The target is a germin-like protein from Solanum: MLTTYRAQHSGISLVQIDYAPYGLNPPHTHPRGTEVLTVLEGTLYVGFVLSNPGPNMKNKLFTKILHPGDVFVFPIGLIHFQFNVGKTKAVAFLWT

The starting binder is a nanobody of 112 residues: EVQLVESGGGLVQAGGSLRLSCVASGIIDPDSMMAWYRQPPGNERDWVATILKEIKSYADSVKGRFTVSRDNAKNTLYLQMNSLEPEDTATYYCWDMSENIWGQGTLVTVSS

Computed backbone of the complex, before any changes:
């Protein structure tokens, strides 16, 4: 489903992720902070969830469809995902 | 105060089938991603399947055997599990992304 290639330089990590058709990087969090994603090939449906401050308030889901050249930022500490909703391979870089 | 409640787990022979249900007690965003995870005894919780609207994705270990589906009118997420193997033994959890809530889990035991 996912294939990753990792490089690290000056404390910044670069990861290439190949998403098979209908491939999902399922919702997750990680401690490292803000991630920036750039799509190189194909399309990706991406998003994150903002936590609500009160018990009666709903979380807010933010999503976007990304095309080659588009950039999306995943804020630190939020649950997020990337989903290839297309019929062809998608390729992205993820900077941390 | 939305809650997810899984049901349908139990003991089944290898090669058998089970259908799990996850009923929500309140309104879930129909555009929210929902998923099934499982936790084998003594192991970490693993992703199993995801549904977003009509789009479904599966872990490699369950492709072709499991089918996820969603009935928004009933606020219910389903997992049809066929050709079960002993390695499928786990507690299965339902998850909703937009509310970031989990169910209590339902135990599936597959005997050889």
């Amino acid at each position: 489903m996912l294939t990753t290639y990792r490089a690290q330089h000056s404390g910044i990590s670069l990861v290439q992720i190949d998403y098979a058709p209908y491939g999902l990087n399922p919702p997750h969090t990680h401690p490292r902070g803000t991630e920036v994603l750039t799509v190189l090939e194909g399309t990706l449906y991406v998003g994150f969830v903002l936590s609500n401050p009160g018990p009666n308030m709903k979380n807010k889901l933010f999503t976007k469809i990304l095309h080659p050249g588009d950039v999306f930022v995943f804020p630190i500490g939020l649950i997020h995902f990337q989903f290839n909703v297309g019929k062809t391979k998608a390729v992205a870089f993820l900077w941390t | 105060e939305v809650q997810l409640v899984e049901s349908g787990g139990g003991l089944v022979q290898a090669g058998g089938s089970l259908r799990l249900s996850c009923v929500a007690s309140g309104i879930i965003d129909p555009d929210s991603m929902m998923a099934w995870y499982r936790q084998p005894p003594g192991n970490e919780r693993d992703w199993v399947a995801t549904i977003l609207k009509e789009i479904k994705s599966y872990a490699d270990s369950v492709k072709g055997r499991f089918t996820v589906s969603r009935d928004n009118a009933k606020n219910t997420l389903y997992l049809q599990m066929n050709s079960l193997e002993p390695e499928d033994t786990a507690t299965y959890y339902c998850w909703d992304m937009s509310e970031n809530i989990w169910g209590q889990g339902t135990l599936v035991t597959v005997s050889s």

The site is largely hydrophobic. The target's strands present Tyr22, Leu24, Tyr45, Val49, Leu61, Phe81 and Phe83, while its loops add Pro26, Pro27, Ile79, Val85 and the polar pair Lys58 and Asn59. Numbering runs sequentially along each chain, with no antibody scheme, and substitutions are always in the binder.

Every structure and effect described here comes from computation, with nothing measured in the laboratory. Each round modifies the working design, meaning the best one so far.

## Round 1: Asp31Glu/Leu52Ile

Does Asp31Glu/Leu52Ile make a better binder than the starting design? No, the two are predicted to be on par. These conservative substitutions lengthen an acid in CDR1 and move a side-chain branch in CDR2. Neither design can be placed reliably on the target, and the starting sequence stays.

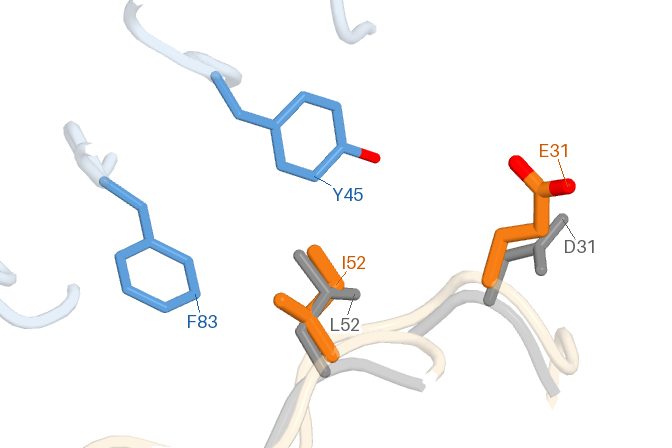
Asp31Glu/Leu52Ile, with old side chains in gray, new ones in orange, and target Tyr45 and Phe83 in blue. These views use one predicted model apiece and draw its polar contacts as dashes; the text goes by what most predictions agree on, which may be fewer bonds.

## Round 2: Met97Ala/Glu99Asp

What does Met97Ala/Glu99Asp do to affinity? Predicted affinity decreases, so the pair is dropped. Both CDR3 side chains become shorter, one giving up most of its hydrophobic surface. With no dependable placement before or after, contacts cannot tell us which matters.

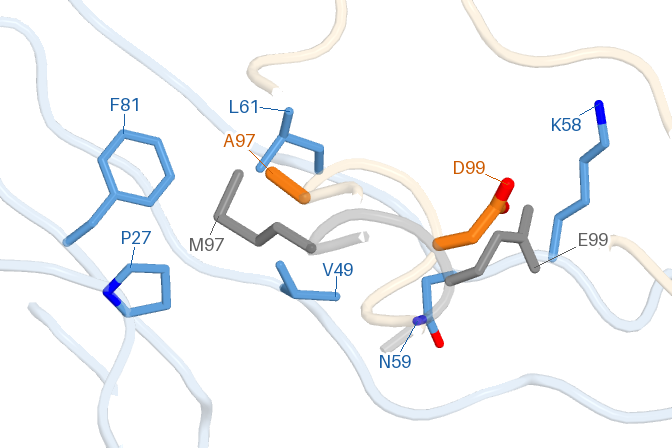
Met97Ala/Glu99Asp with target Pro27, Val49, Lys58, Asn59 and Phe81.

## Round 3: Glu99Gln

With Glu99Gln, is binding tightened or loosened? Seemingly neither, according to the prediction. Glutamine removes a charge from CDR3 while keeping roughly the same shape. The binding geometry remains uncertain, and Glu99 stays.

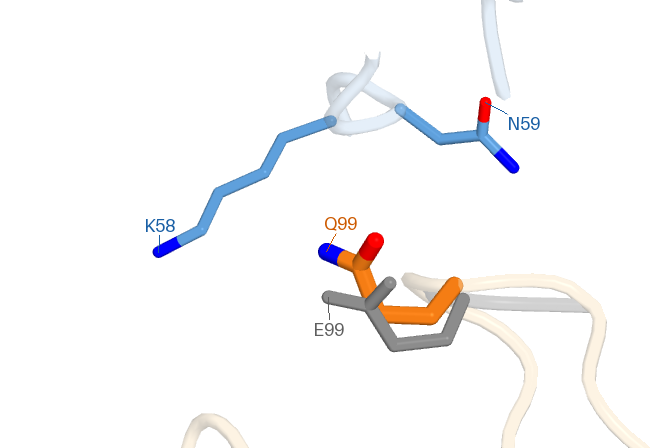
Glu99Gln with target Lys58 and Asn59.

## Round 4: Met97Gln

Which way does Met97Gln move binding? Downward: modelled binding deteriorates, and Met97 is retained. Glutamine is about as long as methionine but polar, which suggests that hydrophobic character is useful here, although neither model is firm enough to identify a partner.

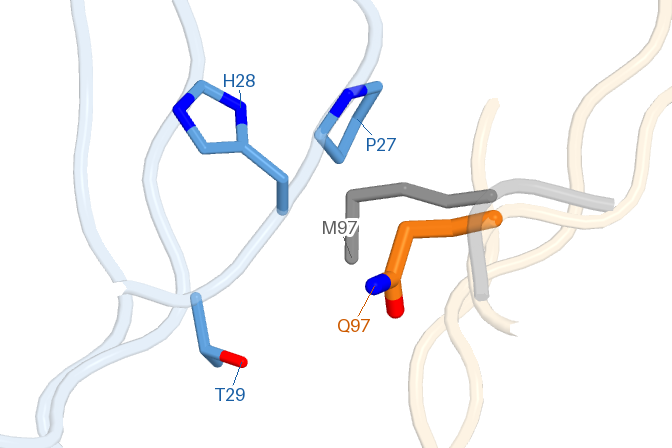
Met97Gln, with the old binder laid onto the new pose, and target Pro27, His28 and Thr29.

## Round 5: Leu52Ile/Ser57Tyr

Is the Leu52Ile/Ser57Tyr version a better binder than the working design? No, it is predicted to be poorer and is set aside. It reshapes one CDR2 side chain and replaces a small one with a large ring. The placement is still unresolved, so contacts offer no explanation.

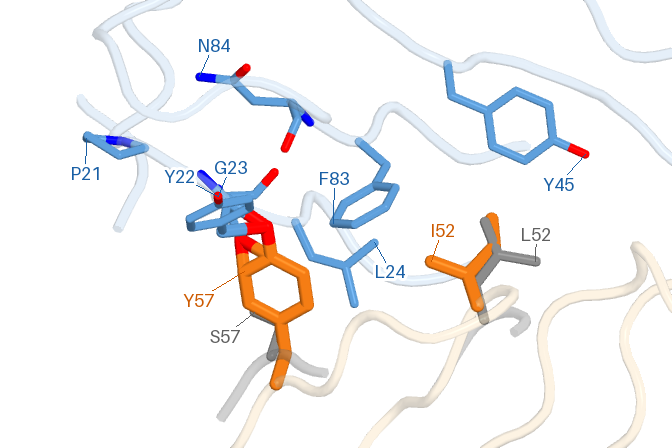
Leu52Ile/Ser57Tyr with target Tyr22, Leu24, Tyr45 and Phe83.

## Round 6: Ile55Tyr

How does Ile55Tyr affect affinity? Computed affinity increases, and this becomes the working design. The nanobody now takes up a credible position, with Tyr55 in CDR2 resting against target Tyr45, Phe83 and Val85. A broad aromatic ring plausibly covers this patch better than a compact, branched isoleucine can.

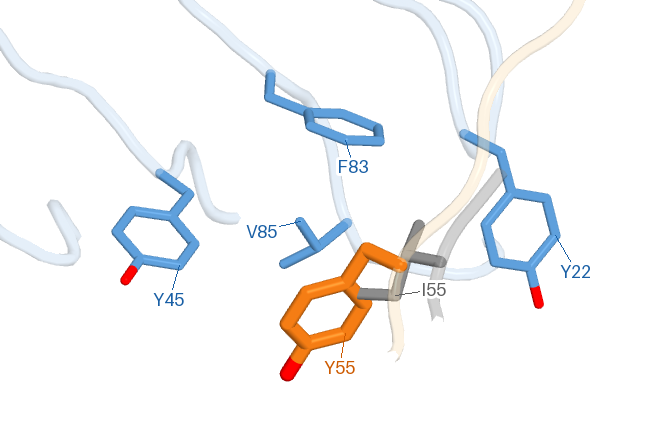
Ile55Tyr with target Tyr22, Tyr45, Phe83 and Val85.

## Round 7: Met97Glu

Does Met97Glu tighten or loosen binding? It loosens it greatly, by the look of the prediction, and is discarded. In the working design, Met97 nestles among target Pro27, Val49, Ile79 and Phe81. With glutamate, the nanobody no longer has a reliable placement. The likely cost is burying a charge among nonpolar groups that cannot replace the water around it.

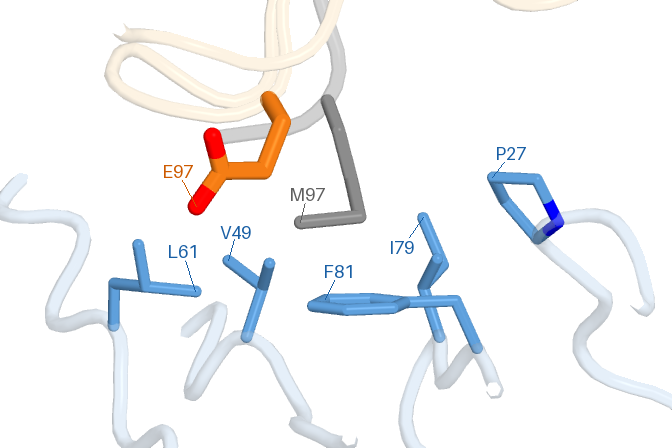
Met97Glu with target Pro27, Val49, Ile79 and Phe81.

## Round 8: Asp31Glu/Leu52Phe

In which direction does Asp31Glu/Leu52Phe shift binding? Steeply downward in the prediction, so neither is kept. Beforehand, Asp31 only grazes target Leu61, whereas Leu52 lies against target Tyr45, Phe81 and Phe83. Afterward, the complex is poorly defined. Phenylalanine may be too bulky for that space, though its effect cannot be separated from that of Glu31.

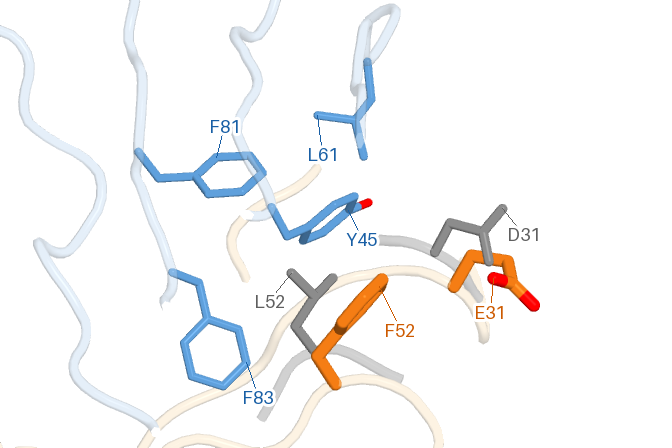
Asp31Glu/Leu52Phe with target Tyr45, Leu61, Phe81 and Phe83.

## Round 9: Tyr55Thr/Ser57Leu/Asn100Thr

Does Tyr55Thr/Ser57Leu/Asn100Thr give a better binder? No, it is expected to bind far more poorly, and the working design stands.

All three original residues touch the target. Tyr55 covers its aromatic patch, Ser57 hydrogen-bonds to the backbone of target Tyr22 while touching target Leu24 and Phe83, and Asn100 leans on target Ile79. The variant has no trustworthy placement. Losing the ring and the serine hydroxyl could both hurt, but no single substitution can be blamed.

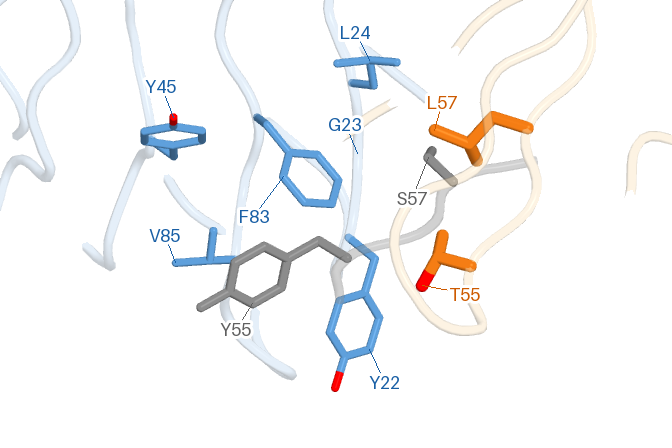
Tyr55Thr/Ser57Leu with target Tyr22, Leu24, Tyr45, Phe83 and Val85.

## Round 10: Leu52Phe/Lys56Ile

What is the effect of Leu52Phe/Lys56Ile on affinity? Predicted affinity falls sharply, and the pair is rejected. Leu52 sits among the target's aromatic rings, while Lys56 merely brushes target Tyr22 and Phe83. The variant cannot be positioned with confidence. Since Phe52 is common to this round and round 8, crowding there is a reasonable, though unproven, explanation.

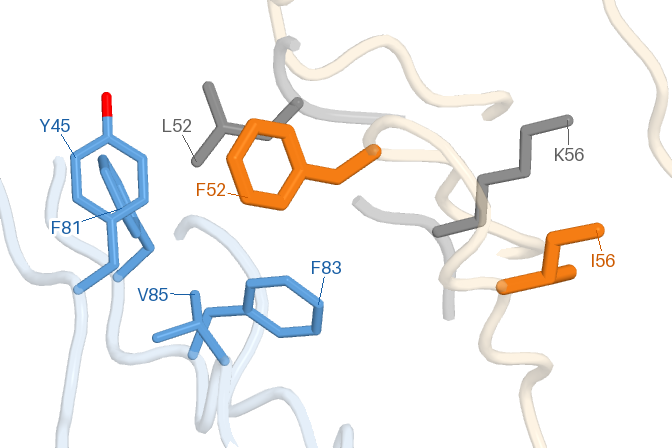
Leu52Phe/Lys56Ile with target Tyr45, Phe81, Phe83 and Val85.

## Round 11: Tyr55Val

Is binding tighter or looser with Tyr55Val? Looser, as modelled, so Tyr55 stays. Valine still meets target Phe83 and Val85 but trades target Tyr45 for Tyr22.

Elsewhere, binder Leu52 loses target Phe81, binder Met97 exchanges target Ile79 for Leu61, and binder Glu99 gains a backbone hydrogen bond to target Asn59. The tyrosine's reach may therefore help seat the whole interface.

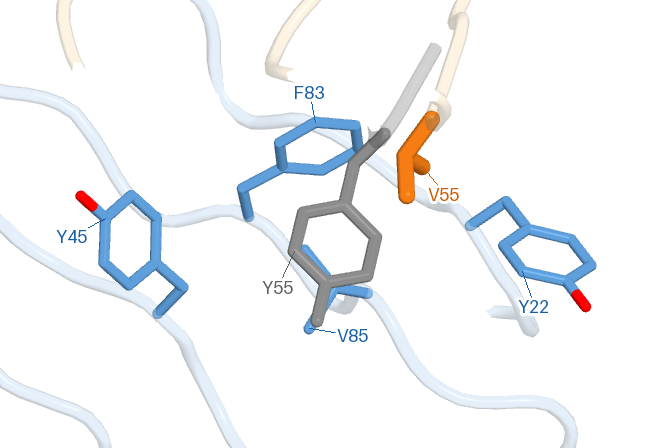
Tyr55Val with target Tyr22, Tyr45, Phe83 and Val85.

## Round 12: Ile27Pro/Met97Leu/Ser98Thr

Which way does binding go with Ile27Pro/Met97Leu/Ser98Thr? Upward: predicted binding improves, and all three enter the working design.

Leu97 keeps methionine's contacts with target Pro27, Val49, Ile79 and Phe81. Thr98 preserves serine's backbone hydrogen bond to target Asn59 and now also presses against that residue. In CDR1, Pro27 gives up a backbone hydrogen bond to target Lys58 and only skims it, while in CDR3 Asn100 leaves target Ile79. Added packing or stiffer loops may outweigh these losses, but the credit belongs to the set.

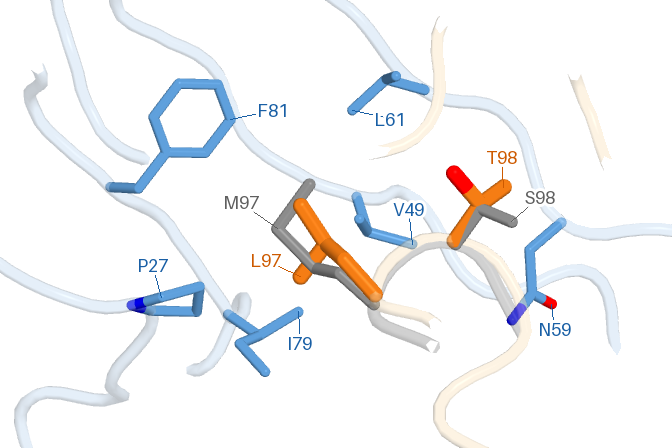
Met97Leu/Ser98Thr with target Pro27, Val49, Asn59, Ile79 and Phe81.

## Round 13: Leu52Ile

Does Leu52Ile on its own make a better binder? No, the prediction is for a poorer one, and it is not adopted. Isoleucine touches target Tyr45, Phe81 and Phe83, just as leucine does, so the local contacts do not explain the result. Farther away, binder Pro27 gains a backbone hydrogen bond to target Lys58 and binder Trp95 loses target Ile79, suggesting a shift in seating.

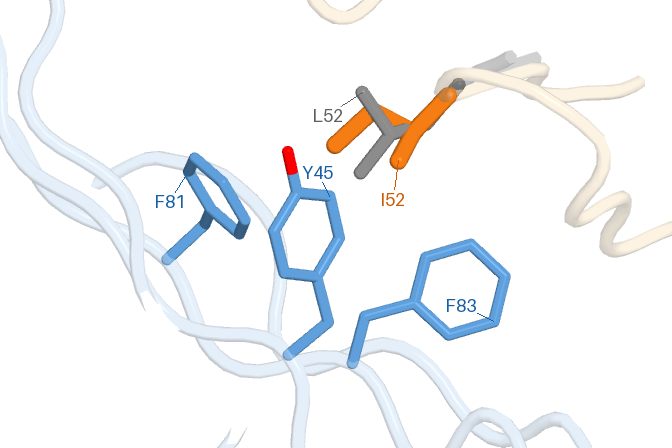
Leu52Ile with target Tyr45, Phe81 and Phe83.

## Round 14: Met33Phe/Glu99Arg

How does affinity respond to Met33Phe/Glu99Arg? Computed affinity decreases, leaving the working design unchanged. Phe33 in CDR1 retains methionine's contacts with target Leu24, Pro27 and Phe81. Glu99 lies against target Asn59 and hydrogen-bonds to its backbone, whereas Arg99 loses both interactions and brings a positive charge near target Lys58. Repulsion is a plausible cause, but binder Trp95 also parts from target Ile79, and the larger Phe33 may contribute.

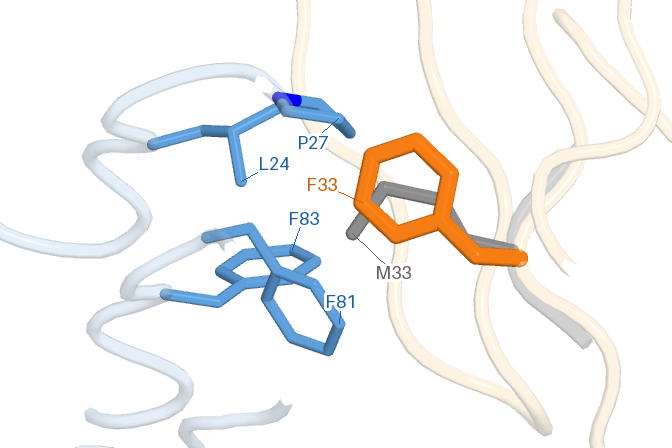
Met33Phe with target Leu24, Pro27, Phe81 and Phe83.

## Round 15: Asn100Asp

Does Asn100Asp tighten binding or loosen it? Apparently neither, in the model, so Asn100 remains. Neither side chain keeps a lasting contact with the target, which probably explains why a new charge is tolerated at this point in CDR3.

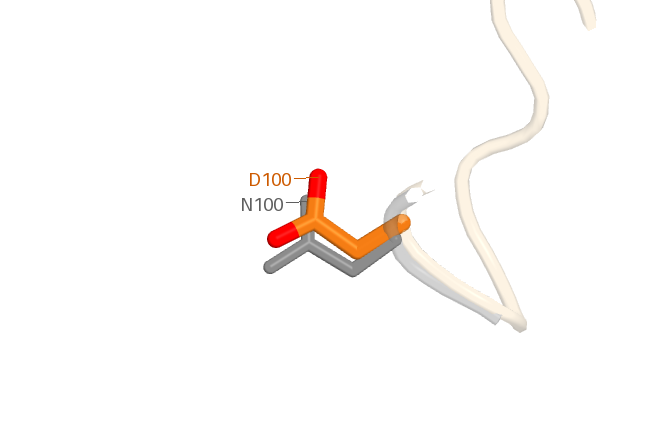
Asn100Asp, with no target residue close enough to be drawn.

## Round 16: Thr50Ser/Leu52Ile

In which direction does Thr50Ser/Leu52Ile take binding? Upward: modelled binding improves, and the pair is carried forward. In CDR2, Thr50 rests on target Leu24, which the smaller Ser50 hardly reaches. Ile52 keeps target Tyr45, Phe81 and Phe83, while binder Lys53 loses target Tyr45.

These contacts do not account for the gain. However, Leu52Ile alone is unfavorable on this same working design in round 13, so Ser50 makes the difference when Ile52 is present. Removing a methyl group may give isoleucine room to settle, although Thr50Ser is not tested alone.

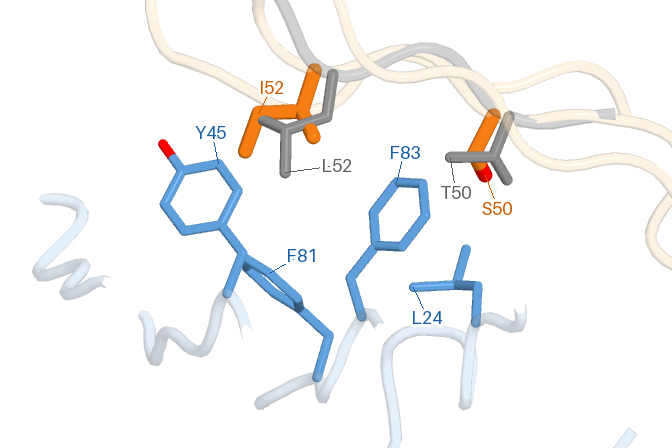
Thr50Ser/Leu52Ile with target Leu24, Tyr45, Phe81 and Phe83.

## Round 17: Tyr55Arg/Leu97Thr

Is the Tyr55Arg/Leu97Thr version the better binder? No, it is predicted to be far poorer and is dropped. A charged chain replaces the ring on target Tyr45, Phe83 and Val85, and a small polar residue replaces the leucine among target Pro27, Val49, Ile79 and Phe81. No convincing placement survives, presumably because two hydrophobic anchors are disturbed together, in unknown proportions.

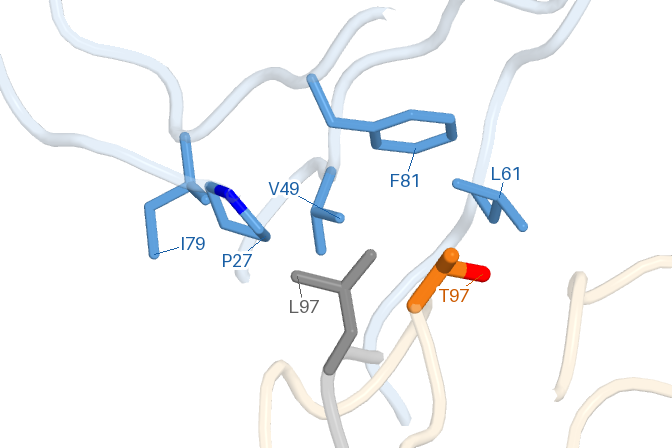
Leu97Thr with target Pro27, Val49, Ile79 and Phe81.

## Round 18: Asp31Gly/Ile52Val

What happens to affinity with Asp31Gly/Ile52Val? Expected affinity decreases, so neither is retained. Gly31 has only glancing contact with target Tyr45 and Leu61, much as Asp31 has with the latter. Val52 holds target Tyr45 and Phe83 but loses Phe81, and binder Tyr55 slips off target Tyr45. Valine may be too short, though glycine's flexibility could also play a part.

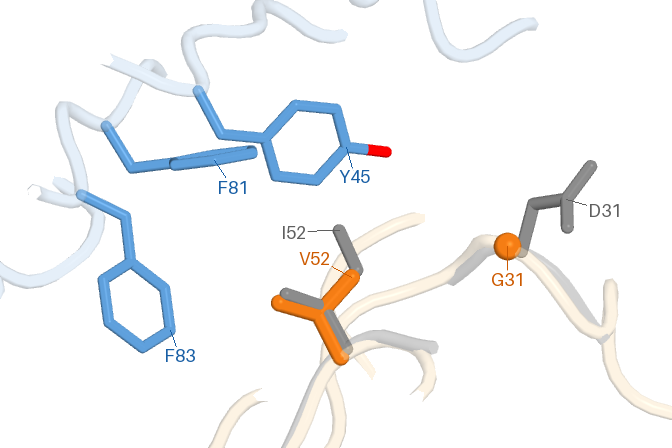
Asp31Gly/Ile52Val with target Tyr45, Phe81 and Phe83.

## What the target wants

The best design overall comes from round 16 and carries Ile27Pro/Thr50Ser/Leu52Ile/Ile55Tyr/Met97Leu/Ser98Thr. It is predicted to bind far better than the start, with moderate confidence in the modelled interface.

Its sequence is: EVQLVESGGGLVQAGGSLRLSCVASGPIDPDSMMAWYRQPPGNERDWVASIIKEYKSYADSVKGRFTVSRDNAKNTLYLQMNSLEPEDTATYYCWDLTENIWGQGTLVTVSS

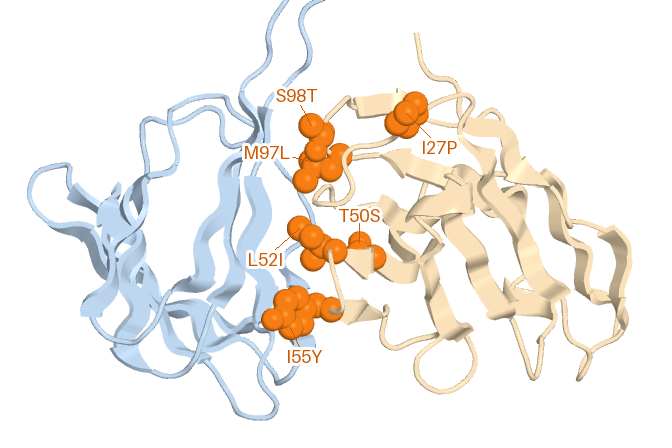
The whole final complex, with the target in pale blue, the binder in pale orange, and side chains that differ from the start as orange spheres.

The predictions favor hydrophobic side chains of well-matched size at binder positions 52, 55 and 97. Position 55 does best with tyrosine spanning target Tyr45, Phe83 and Val85. Position 97 suits leucine or methionine among target Pro27, Val49, Ile79 and Phe81. Position 52 calls for a medium aliphatic side chain against the target's aromatic rings: leucine or, better, isoleucine paired with Ser50.

Around these, binder Met33, Trp95 and framework Trp47 together cover target Leu24, Pro26, Pro27, Ile79 and Phe81. The favored design also keeps polar residues that form hydrogen bonds: Ser57 to the backbone of target Tyr22, and Thr98 and Glu99 to target Asn59.

The predictions argue most directly against a polar or charged residue at binder position 97, valine in place of Tyr55, and Ile52 without Ser50. With less certainty, because these are tested only in combination, they also discourage phenylalanine or valine at 52, threonine or arginine at 55, bulky residues at 57, and a positive charge at 99 beside target Lys58.